# Mutating a nanobody against a Bacillota toxin

The target is the toxin component of a toxin-antitoxin system from Bacillota.

Target sequence: MLTDLFLAQLKQWAAEDPEITALLVVGSYARGTNKADSDLDLVILTSRKADMVKGPSFVARFGDVERQQTEEYGACTSVRAWYRDGREIEFGLVEPSWASVPLDSGTHRVLSDGYLVLADKEGLFTDLKL

Starting nanobody, numbered sequentially rather than by an antibody scheme: QVQLQESGGGLVQPGGSLRLSCAASGLTSSNYDMSWYRQAPGKERELVATTSGRGGSTQYADSVKGRFTISRDNAKNTVSLQMNSLKPEDTAVYYCNLYINIKIFPAEYWGQGTQVTVSS

In silico complex, binder last:
């Protein structure tokens, strides 16, 4: 699922969109423990979360969407997309304060379980100590 | 913002009953765990009962099994604790807890607490 081409698409998306502060891979794909049926878990740090979740049109950038679902979890909006090619991707949208130090216990747990930085325009993760 | 609002505490005689309620706002999913904890003066906070968002399973502390029942209304994001056969040792501040256990955003929220007093 996480091919070099797809990684380039994700990085290009983050670079093109001025509202994206950072983009991370988390979960089993970040650890390299993913299985064939694992979903891809992404965290998007954005100051314009409310605008990005309208529609949300950004999921169509990555393929033909068969189904999508948006769920609100307070500070996090989860957009899950099922693509016609069988990929399942969860886009977790949060404000940049999600990564503010000192980290809250939830953020600390996500990052401690393993993460990959695809984009970090403000250096939030450069010297982060867990 | 996720907020928890507790209600239903009070003073009751031994053997009596109370029903606690906790309503969560700021969520459009039921994919989270809700729990009741309690803390008596000078004691550590302890888990009383929990219900999972997946599968709806329940767990109880041994000291309350058979007397307390946790129930959940996912349409209202509300959890309740029916407390029967109350004993003086059940006297405590009872706290609602909500735990979001999704991979991308684990988060924990606490209510302000509601006092339960079991006294003659």
């Amino acid at each position: 699922m996480l091919t070099d081409l797809f990684l380039a698409q994700l990085k290009q998306w983050a670079a093109e969109d001025p509202e994206i502060t950072a983009l991370l891979v988390v979960g089993s794909y970040a650890r390299g423990t993913n299985k064939a049926d694992s979903d891809l878990d992404l965290v998007i740090l954005t100051s314009r979360k409310a605008d990005m979740v309208k529609g949300p049109s950004f999921v169509a950038r990555f393929g033909d969407v068969e189904r999508q679902q948006t769920e609100e979890y307070g500070a996090c909006t989860s957009v899950r997309a099922w693509y016609r090619d069988g990929r399942e991707i969860e886009f977790g949208l949060v404000e940049p304060s999600w990564a503010s130090v000192p980290l809250d216990s939830g953020t600390h747990r996500v990052l401690s379980d393993g993460y990959l930085v695809l984009a970090d325009k403000e250096g939030l993760f450069t010297d982060l100590k867990l | 913002q996720v907020q928890l609002q507790e209600s239903g505490g009070g003073l009751v005689q031994p053997g009596g009953s109370l029903r606690l309620s906790c309503a969560a706002s700021g969520l459009t999913s039921s994919n989270y765990d809700m729990s009741w904890y309690r803390q008596a003066p000078g004691k550590e906070r302890e888990l009383v009962a929990t219900t999972s968002g997946r599968g709806g399973s329940t767990q109880y502390a041994d000291s309350v099994k058979g007397r307390f029942t946790i129930s959940r209304d996912n349409a209202k994001n509300t959890v309740s604790l029916q407390m029967n056969s109350l004993k003086p040792e059940d006297t405590a501040v009872y706290y609602c807890n909500l735990y979001i256990n999704i991979k991308i955003f684990p988060a924990e929220y606490w209510g302000q607490g509601t006092q339960v007093t079991v006294s003659s």

Every structure here is predicted, and every binding outcome is computed from those structures rather than measured.

Mutant 1. Swapped into the starting sequence, I104F/P106G greatly impairs predicted binding. In the binder's CDR3 loop, Ile104 sits against target Val43, Cys76, Glu90 and Gly92, while Pro106 rests on a target helix at Gly106, Arg109 and Val110. The mutant cannot be placed reliably on the target. The larger ring may fit poorly, or glycine may loosen the loop. The starting design remains the parent sequence.

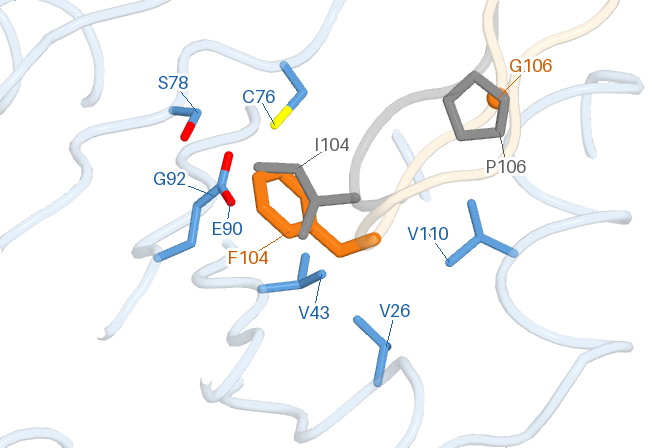
I104F/P106G near target Val43, Cys76, Glu90 and Val110, with old side chains gray, new ones orange and target residues blue. Each close-up shows one of several predicted models, with close polar atoms joined by dashes; the description keeps to bonds found in a majority of the models.

Mutant 2. I'd call K103R/P106R a winner for predicted binding. Binder Arg103 keeps the salt bridges that lysine makes with target Asp39 and Asp41. Binder Arg106 covers the same helix residues as proline and adds a salt bridge to target Asp113, while binder Ile104 gains contact with target Ser78. The new charge pair is a plausible reason, although the mutations are not tested separately. This becomes the parent sequence.

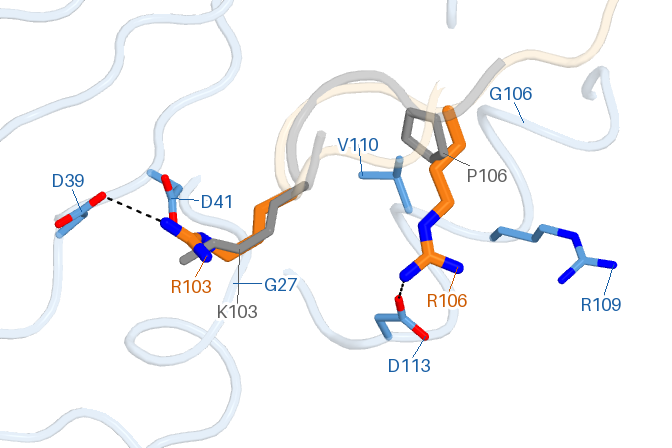
K103R/P106R with target Asp39, Asp41, Arg109 and Asp113.

Mutant 3. Summary for T28H/S29F/N31W: a large predicted setback. In the parent's CDR1 loop, Thr28 pairs backbone to backbone with target Glu72, Ser29 hydrogen-bonds to target Glu71 and Tyr73, and Asn31 lies against that same tyrosine. The mutant has no trustworthy docked structure. Three bulky rings may be too much for a loop running so close to a target strand.

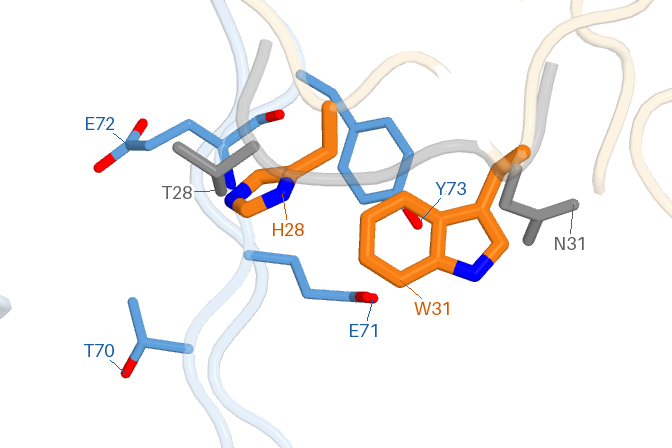
T28H/N31W laid onto the earlier design's pose, beside target Glu71, Glu72 and Tyr73.

Mutant 4. In the parent sequence, S29K/R103K weakens modelled binding. Binder Lys29 still touches target Glu71 but forms no salt bridge, and serine's hydrogen bonds to target Glu71 and Tyr73 disappear. Binder Lys103 keeps the salt bridges that arginine makes, so suspicion falls on position 29. Putting opposite charges near each other does not guarantee that they pair.

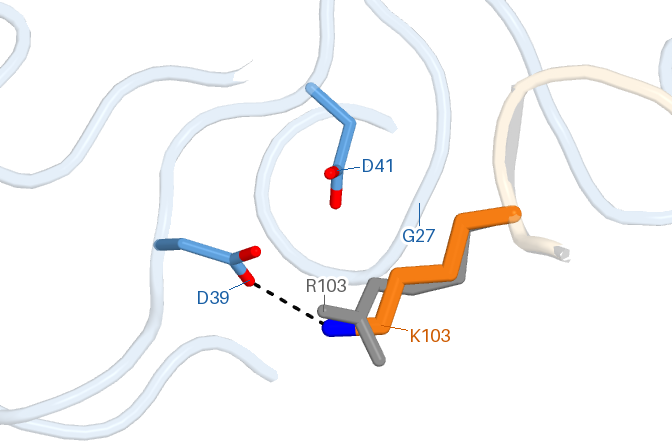
R103K beside target Gly27, Asp39 and Asp41.

Mutant 5. I'd count T28Q/R103K as a predicted winner. Binder Gln28 retains the backbone pairing and packing with target Glu72, and Lys103 still bridges target Asp39 and Asp41. Threonine's extra hydrogen bond is lost, as is a backbone bond from binder Gly26 to target Gly74, so the contacts do not explain the gain. Because R103K also appears in mutant 4, S29K looks more clearly responsible for that loss. Both mutations enter the parent sequence.

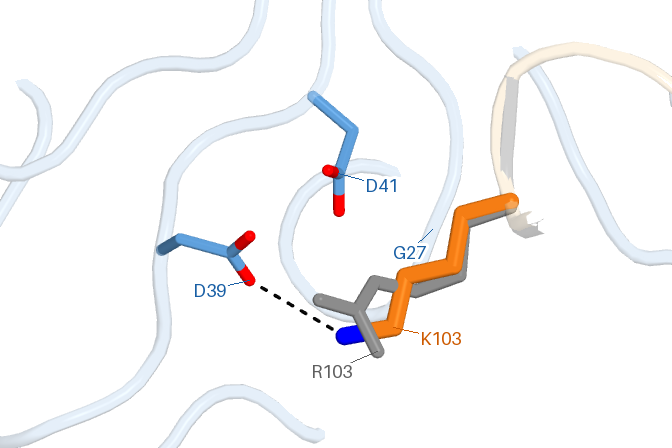
R103K with target Asp39 and Asp41.

Mutant 6. Summary for Q28T/K103R/R106Y: a computed setback. Binder Thr28 recovers its extra hydrogen bond, and Arg103 keeps its salt bridges but comes close to the similarly charged target Arg80. Binder Tyr106 still lies on the helix, with a hydrogen bond to target Asp113 replacing the salt bridge. Binder Ile104 also loses touch with target Ser78 and Gly92. Since this mutant undoes the previous gain, the cost of tyrosine itself is unclear.

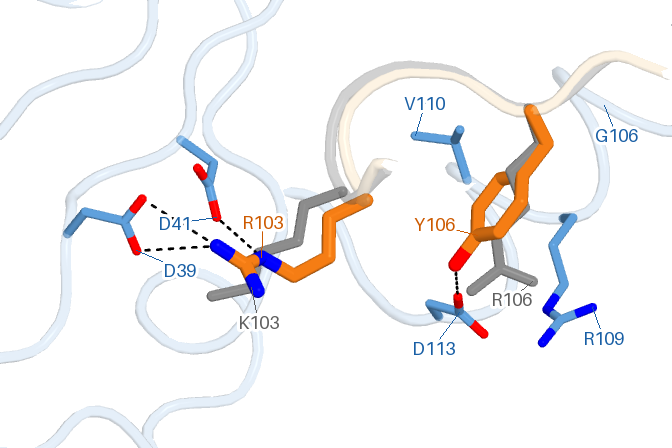
K103R/R106Y with target Asp39, Asp41, Arg109 and Asp113.

Mutant 7. Introduced into the parent sequence, G26S/I102L leaves predicted binding about the same. Binder Ser26 restores the backbone hydrogen bond to target Gly74, and Leu102 leans on target Tyr73 as isoleucine does. The two hydrophobic side chains are similar in size and seem to do the same job. Neither mutation is kept at this step.

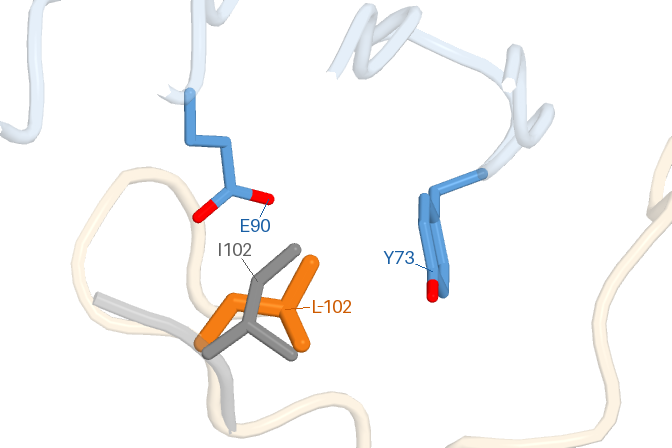
I102L beside target Tyr73 and Glu90.

Mutant 8. I'd call R54G/I102T/F105Y a heavy loser for predicted binding. Binder position 54, in CDR2, has no lasting target contact either way. Binder Thr102 only grazes target Tyr73, although Asn31 gains a hydrogen bond to that residue. Binder Tyr105 keeps phenylalanine's contacts with target Tyr73, Ala75, Cys76 and Trp98. Lost hydrophobic packing at 102, a hydroxyl in a largely nonpolar patch at 105, or a more flexible CDR2 could each contribute.

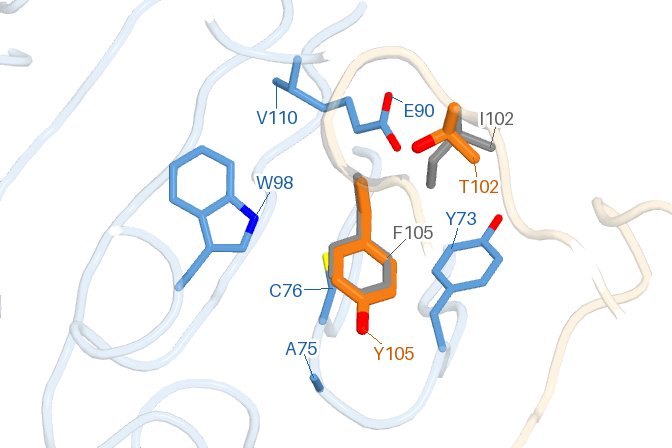
I102T/F105Y among target Tyr73, Ala75, Cys76 and Trp98.

Mutant 9. Summary for L27S/I104W: a large setback in the model. Binder Ser27 stays on target Tyr73 and bonds to the backbone of target Glu72. Binder Trp104 leaves target Asp41, reaches target Thr77 and Val94, and hydrogen-bonds to target Glu90. Meanwhile, binder Ser29 trades its bonds to target Glu71 and Tyr73 for a backbone bond to target Glu72. This suggests a shifted interface whose new contacts do not repay those it disturbs.

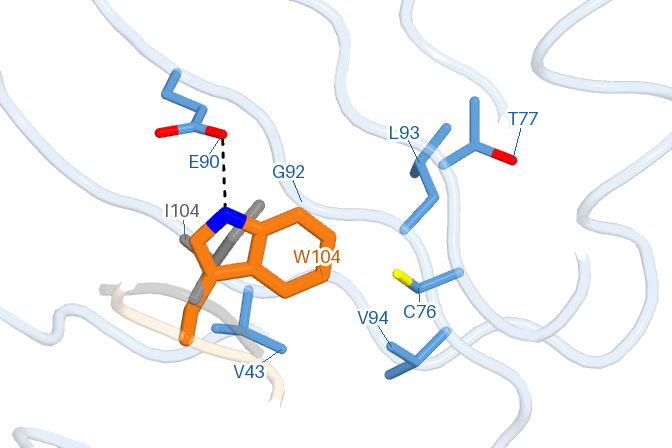
I104W among target Val43, Cys76, Thr77, Glu90 and Val94.

Mutant 10. Placed in the parent sequence, L27H/R106Y sharply reduces expected binding. Binder Leu27 nestles against target Tyr73, whereas histidine hardly reaches it. Binder Tyr106 again exchanges the salt bridge to target Asp113 for a hydrogen bond. Packing is also lost between binder Gln28 and target Glu72, and between binder Ile104 and target Gly92. Both loops appear to loosen, so neither mutation can take the blame alone.

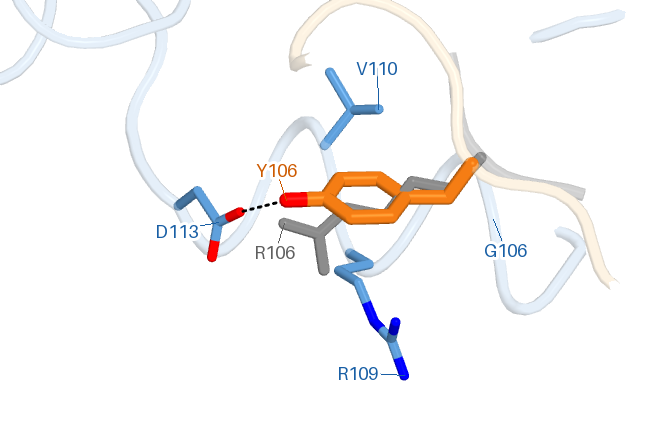
R106Y against target Gly106, Arg109, Val110 and Asp113.

Mutant 11. I'd rate S30N/Y99E/I102L a winner for computed binding. Binder position 30 makes no consistent contact before or after, and Leu102 preserves the packing on target Tyr73. Binder Tyr99, which hydrogen-bonds to target Arg109 in the starting design, has no stable partner in the parent sequence, and Glu99 just brushes that arginine. With I102L part of a neutral pair in mutant 7, attraction between these opposite charges is a reasonable but unproven explanation. All three mutations join the parent sequence.

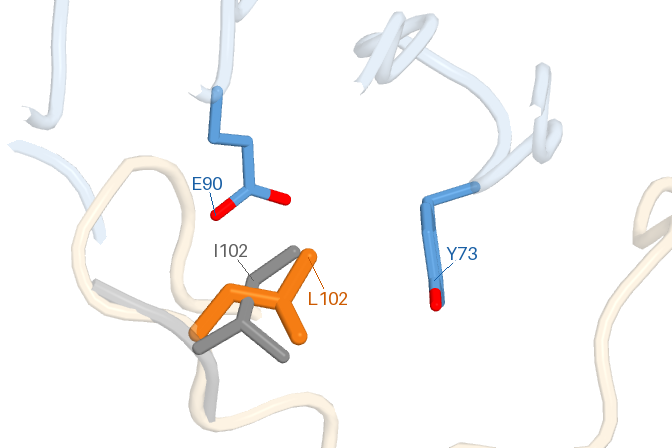
I102L next to target Tyr73 and Glu90.

Mutant 12. Summary for K103F/R106Y: a major predicted setback. In the new parent's model, Lys103 forms a salt bridge with target Asp39 only, and Arg106 rests on the helix without bridging to target Asp113. Binder Phe103 touches target Gly27 and Asp41 but offers this acidic patch no charge. Binder Tyr106 hydrogen-bonds to target Arg109 and leaves target Val110, while Ile104 loses target Cys76. The missing salt bridge is a likely cost, possibly compounded by the tyrosine.

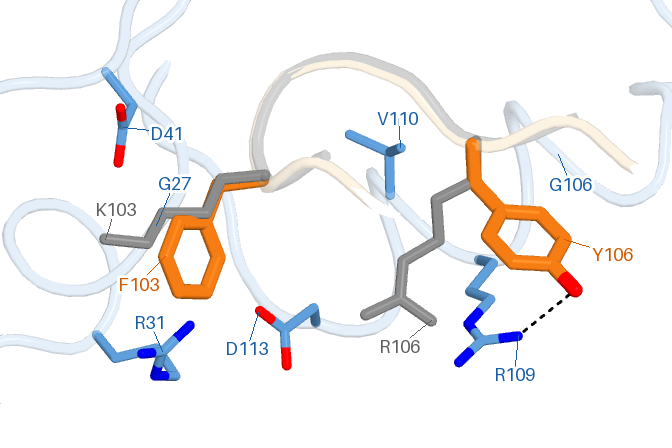
K103F/R106Y with target Gly27, Asp41, Arg109 and Val110.

Mutant 13. Swapped into the parent sequence, S29R/R106T severely impairs modelled binding. Binder Arg29 forms salt bridges with target Glu71 and Glu90, but also approaches the positive target Arg80. Binder Leu27 comes off target Tyr73, and Gln28 loses its backbone pairing with target Glu72. The short binder Thr106 hydrogen-bonds to target Arg109 but covers less of the helix. The new salt bridges seem unable to offset a displaced CDR1 and reduced packing.

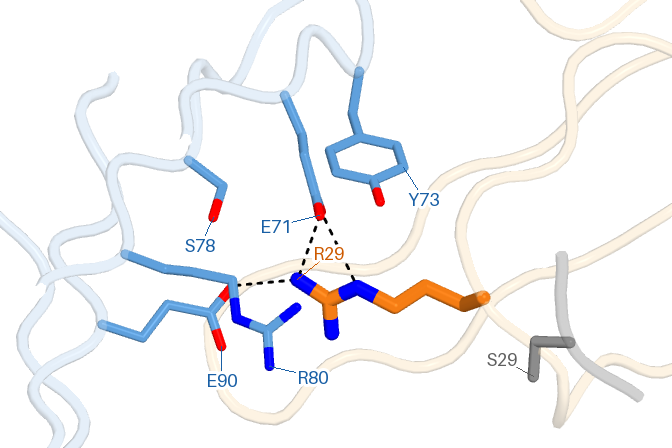
S29R near target Glu71, Tyr73, Arg80 and Glu90, with the old binder laid onto the new pose.

Mutant 14. I'd call L27F/S29Y a predicted loser by a wide margin. Binder Phe27 finds no regular contact, and Tyr29 lies against target Tyr73 without serine's hydrogen bonds. Binder Gln28 again separates from target Glu72. A salt bridge appears between binder Glu99 and target Arg109 but does not rescue the design. As in mutant 3, large rings probably keep CDR1 from settling along the strand.

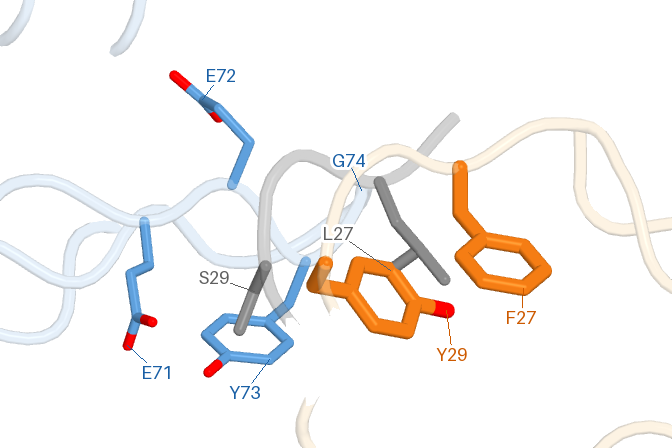
L27F/S29Y along target Glu71, Glu72, Tyr73 and Gly74.

Mutant 15. Summary for N31D/L102D: a large computed setback. Binder Asn31 and Leu102 both press on target Tyr73 in the parent sequence. The mutant's placement is too uncertain to read contacts from. Plausibly, the aspartates remove hydrophobic packing and bring negative charge too near target Glu71 and Glu90.

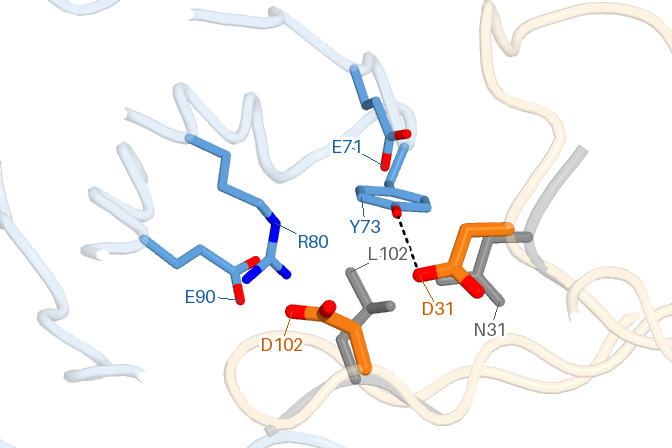
N31D/L102D near target Glu71, Tyr73, Arg80 and Glu90.

Mutant 16. In the parent sequence, N31G/I104T lowers predicted binding. Binder Gly31, lacking a side chain, scarcely meets target Tyr73. Binder Thr104 gains a hydrogen bond to target Glu90 but no longer reaches target Cys76 or Ser78. Both mutations give up packing, and a small polar side chain probably fills the site around 104 less well than isoleucine.

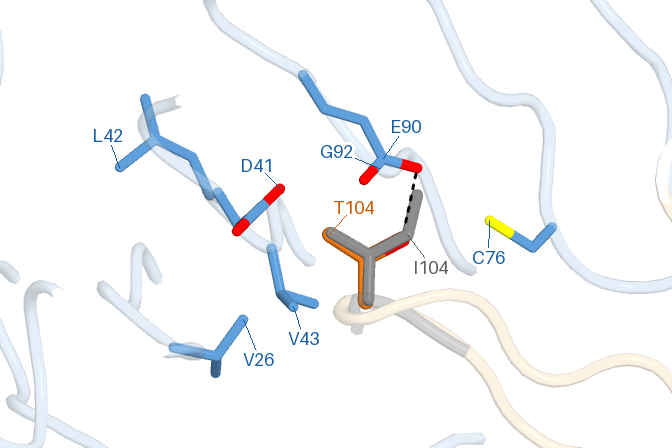
I104T among target Asp41, Val43, Cys76, Glu90 and Gly92.

Mutant 17. I'd judge Q28G/N31M a loser for expected binding. Binder Gly28 keeps the backbone bond to target Glu72 but loses the packing against it. Binder Met31 still contacts target Tyr73, while Ser29 loses its hydrogen bond to target Glu71. A more flexible CDR1 or a bulkier residue at 31 could be responsible.

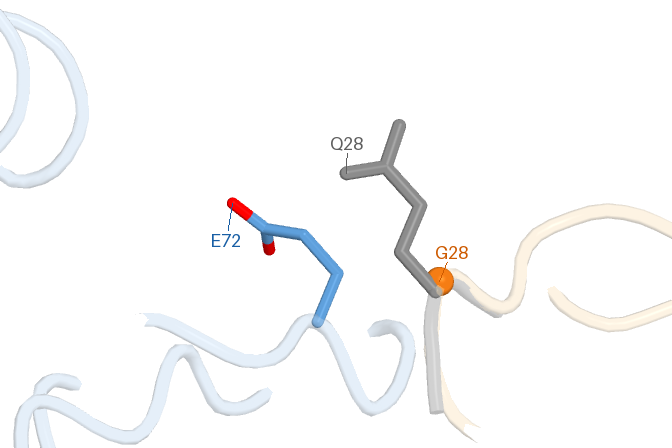
Q28G beside target Glu72.

Mutant 18. Summary for S29R/I104V/R106T: a steep predicted setback. As in mutant 13, binder Arg29 bridges target Glu71 and Glu90 close to target Arg80, binder Leu27 and Gln28 lose their usual partners, and Thr106 covers less of the helix. Binder Val104 also falls short of target Cys76 and Ser78. Because S29R/R106T already fares very poorly, this says little about valine itself.

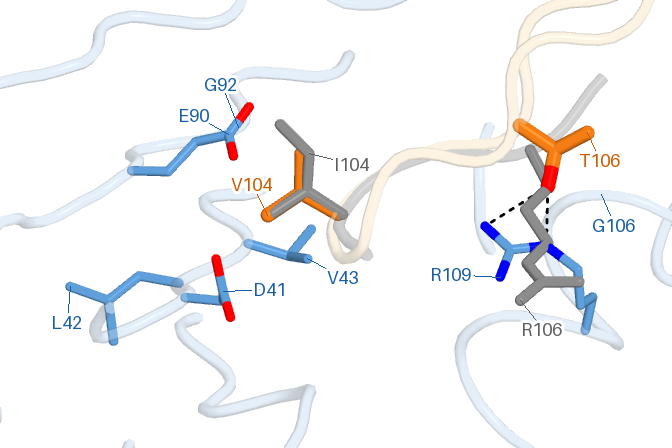
I104V/R106T with target Asp41, Val43, Glu90, Gly106 and Arg109.

The best design is mutant 11, which differs from the start by T28Q/S30N/Y99E/I102L/P106R. Its interface is modelled with confidence, and its predicted binding is far better than that of the starting nanobody.

Final sequence: QVQLQESGGGLVQPGGSLRLSCAASGLQSNNYDMSWYRQAPGKERELVATTSGRGGSTQYADSVKGRFTISRDNAKNTVSLQMNSLKPEDTAVYYCNLEINLKIFRAEYWGQGTQVTVSS

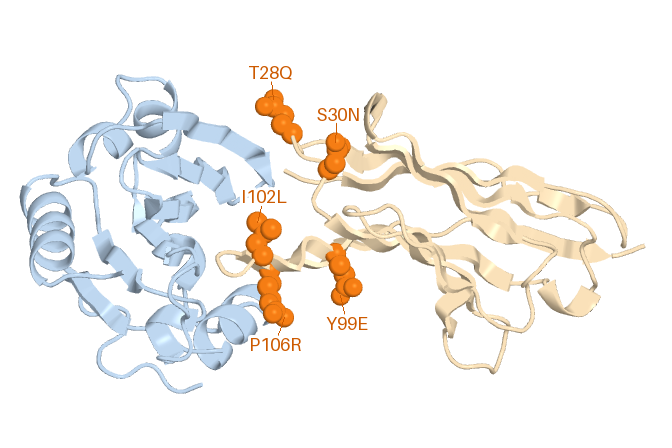
The final complex, with the target pale blue, the binder pale orange and side chains that differ from the start as orange spheres.

The predictions favor a binder that surrounds target Tyr73, using Leu27, Ser29 and Asn31 from CDR1 and Ile100, leucine or isoleucine at 102, and Phe105 from CDR3. They favor a CDR1 that lies close to the target strand, with Gln28 paired through its backbone to target Glu72 and a small serine at 29 bonding to target Glu71 and Tyr73. In CDR3, they favor a positive residue at 103, lysine in the best design, facing target Asp39 and Asp41. They also prefer a medium-sized hydrophobic isoleucine at 104 against the target's strands and a long arginine at 106 along its helix. Glutamate at binder position 99 may help near target Arg109.

The choices to avoid, all judged from combined mutations, are bulky or long basic side chains at binder position 29, aromatic rings or new glycines in CDR1, polar or acidic residues at 102, loss of the charge at 103, aromatic or smaller residues at 104, and tyrosine, threonine or glycine at 106. The predictions favor preserving the close fit of both loops over adding salt bridges or hydrogen bonds that disturb it.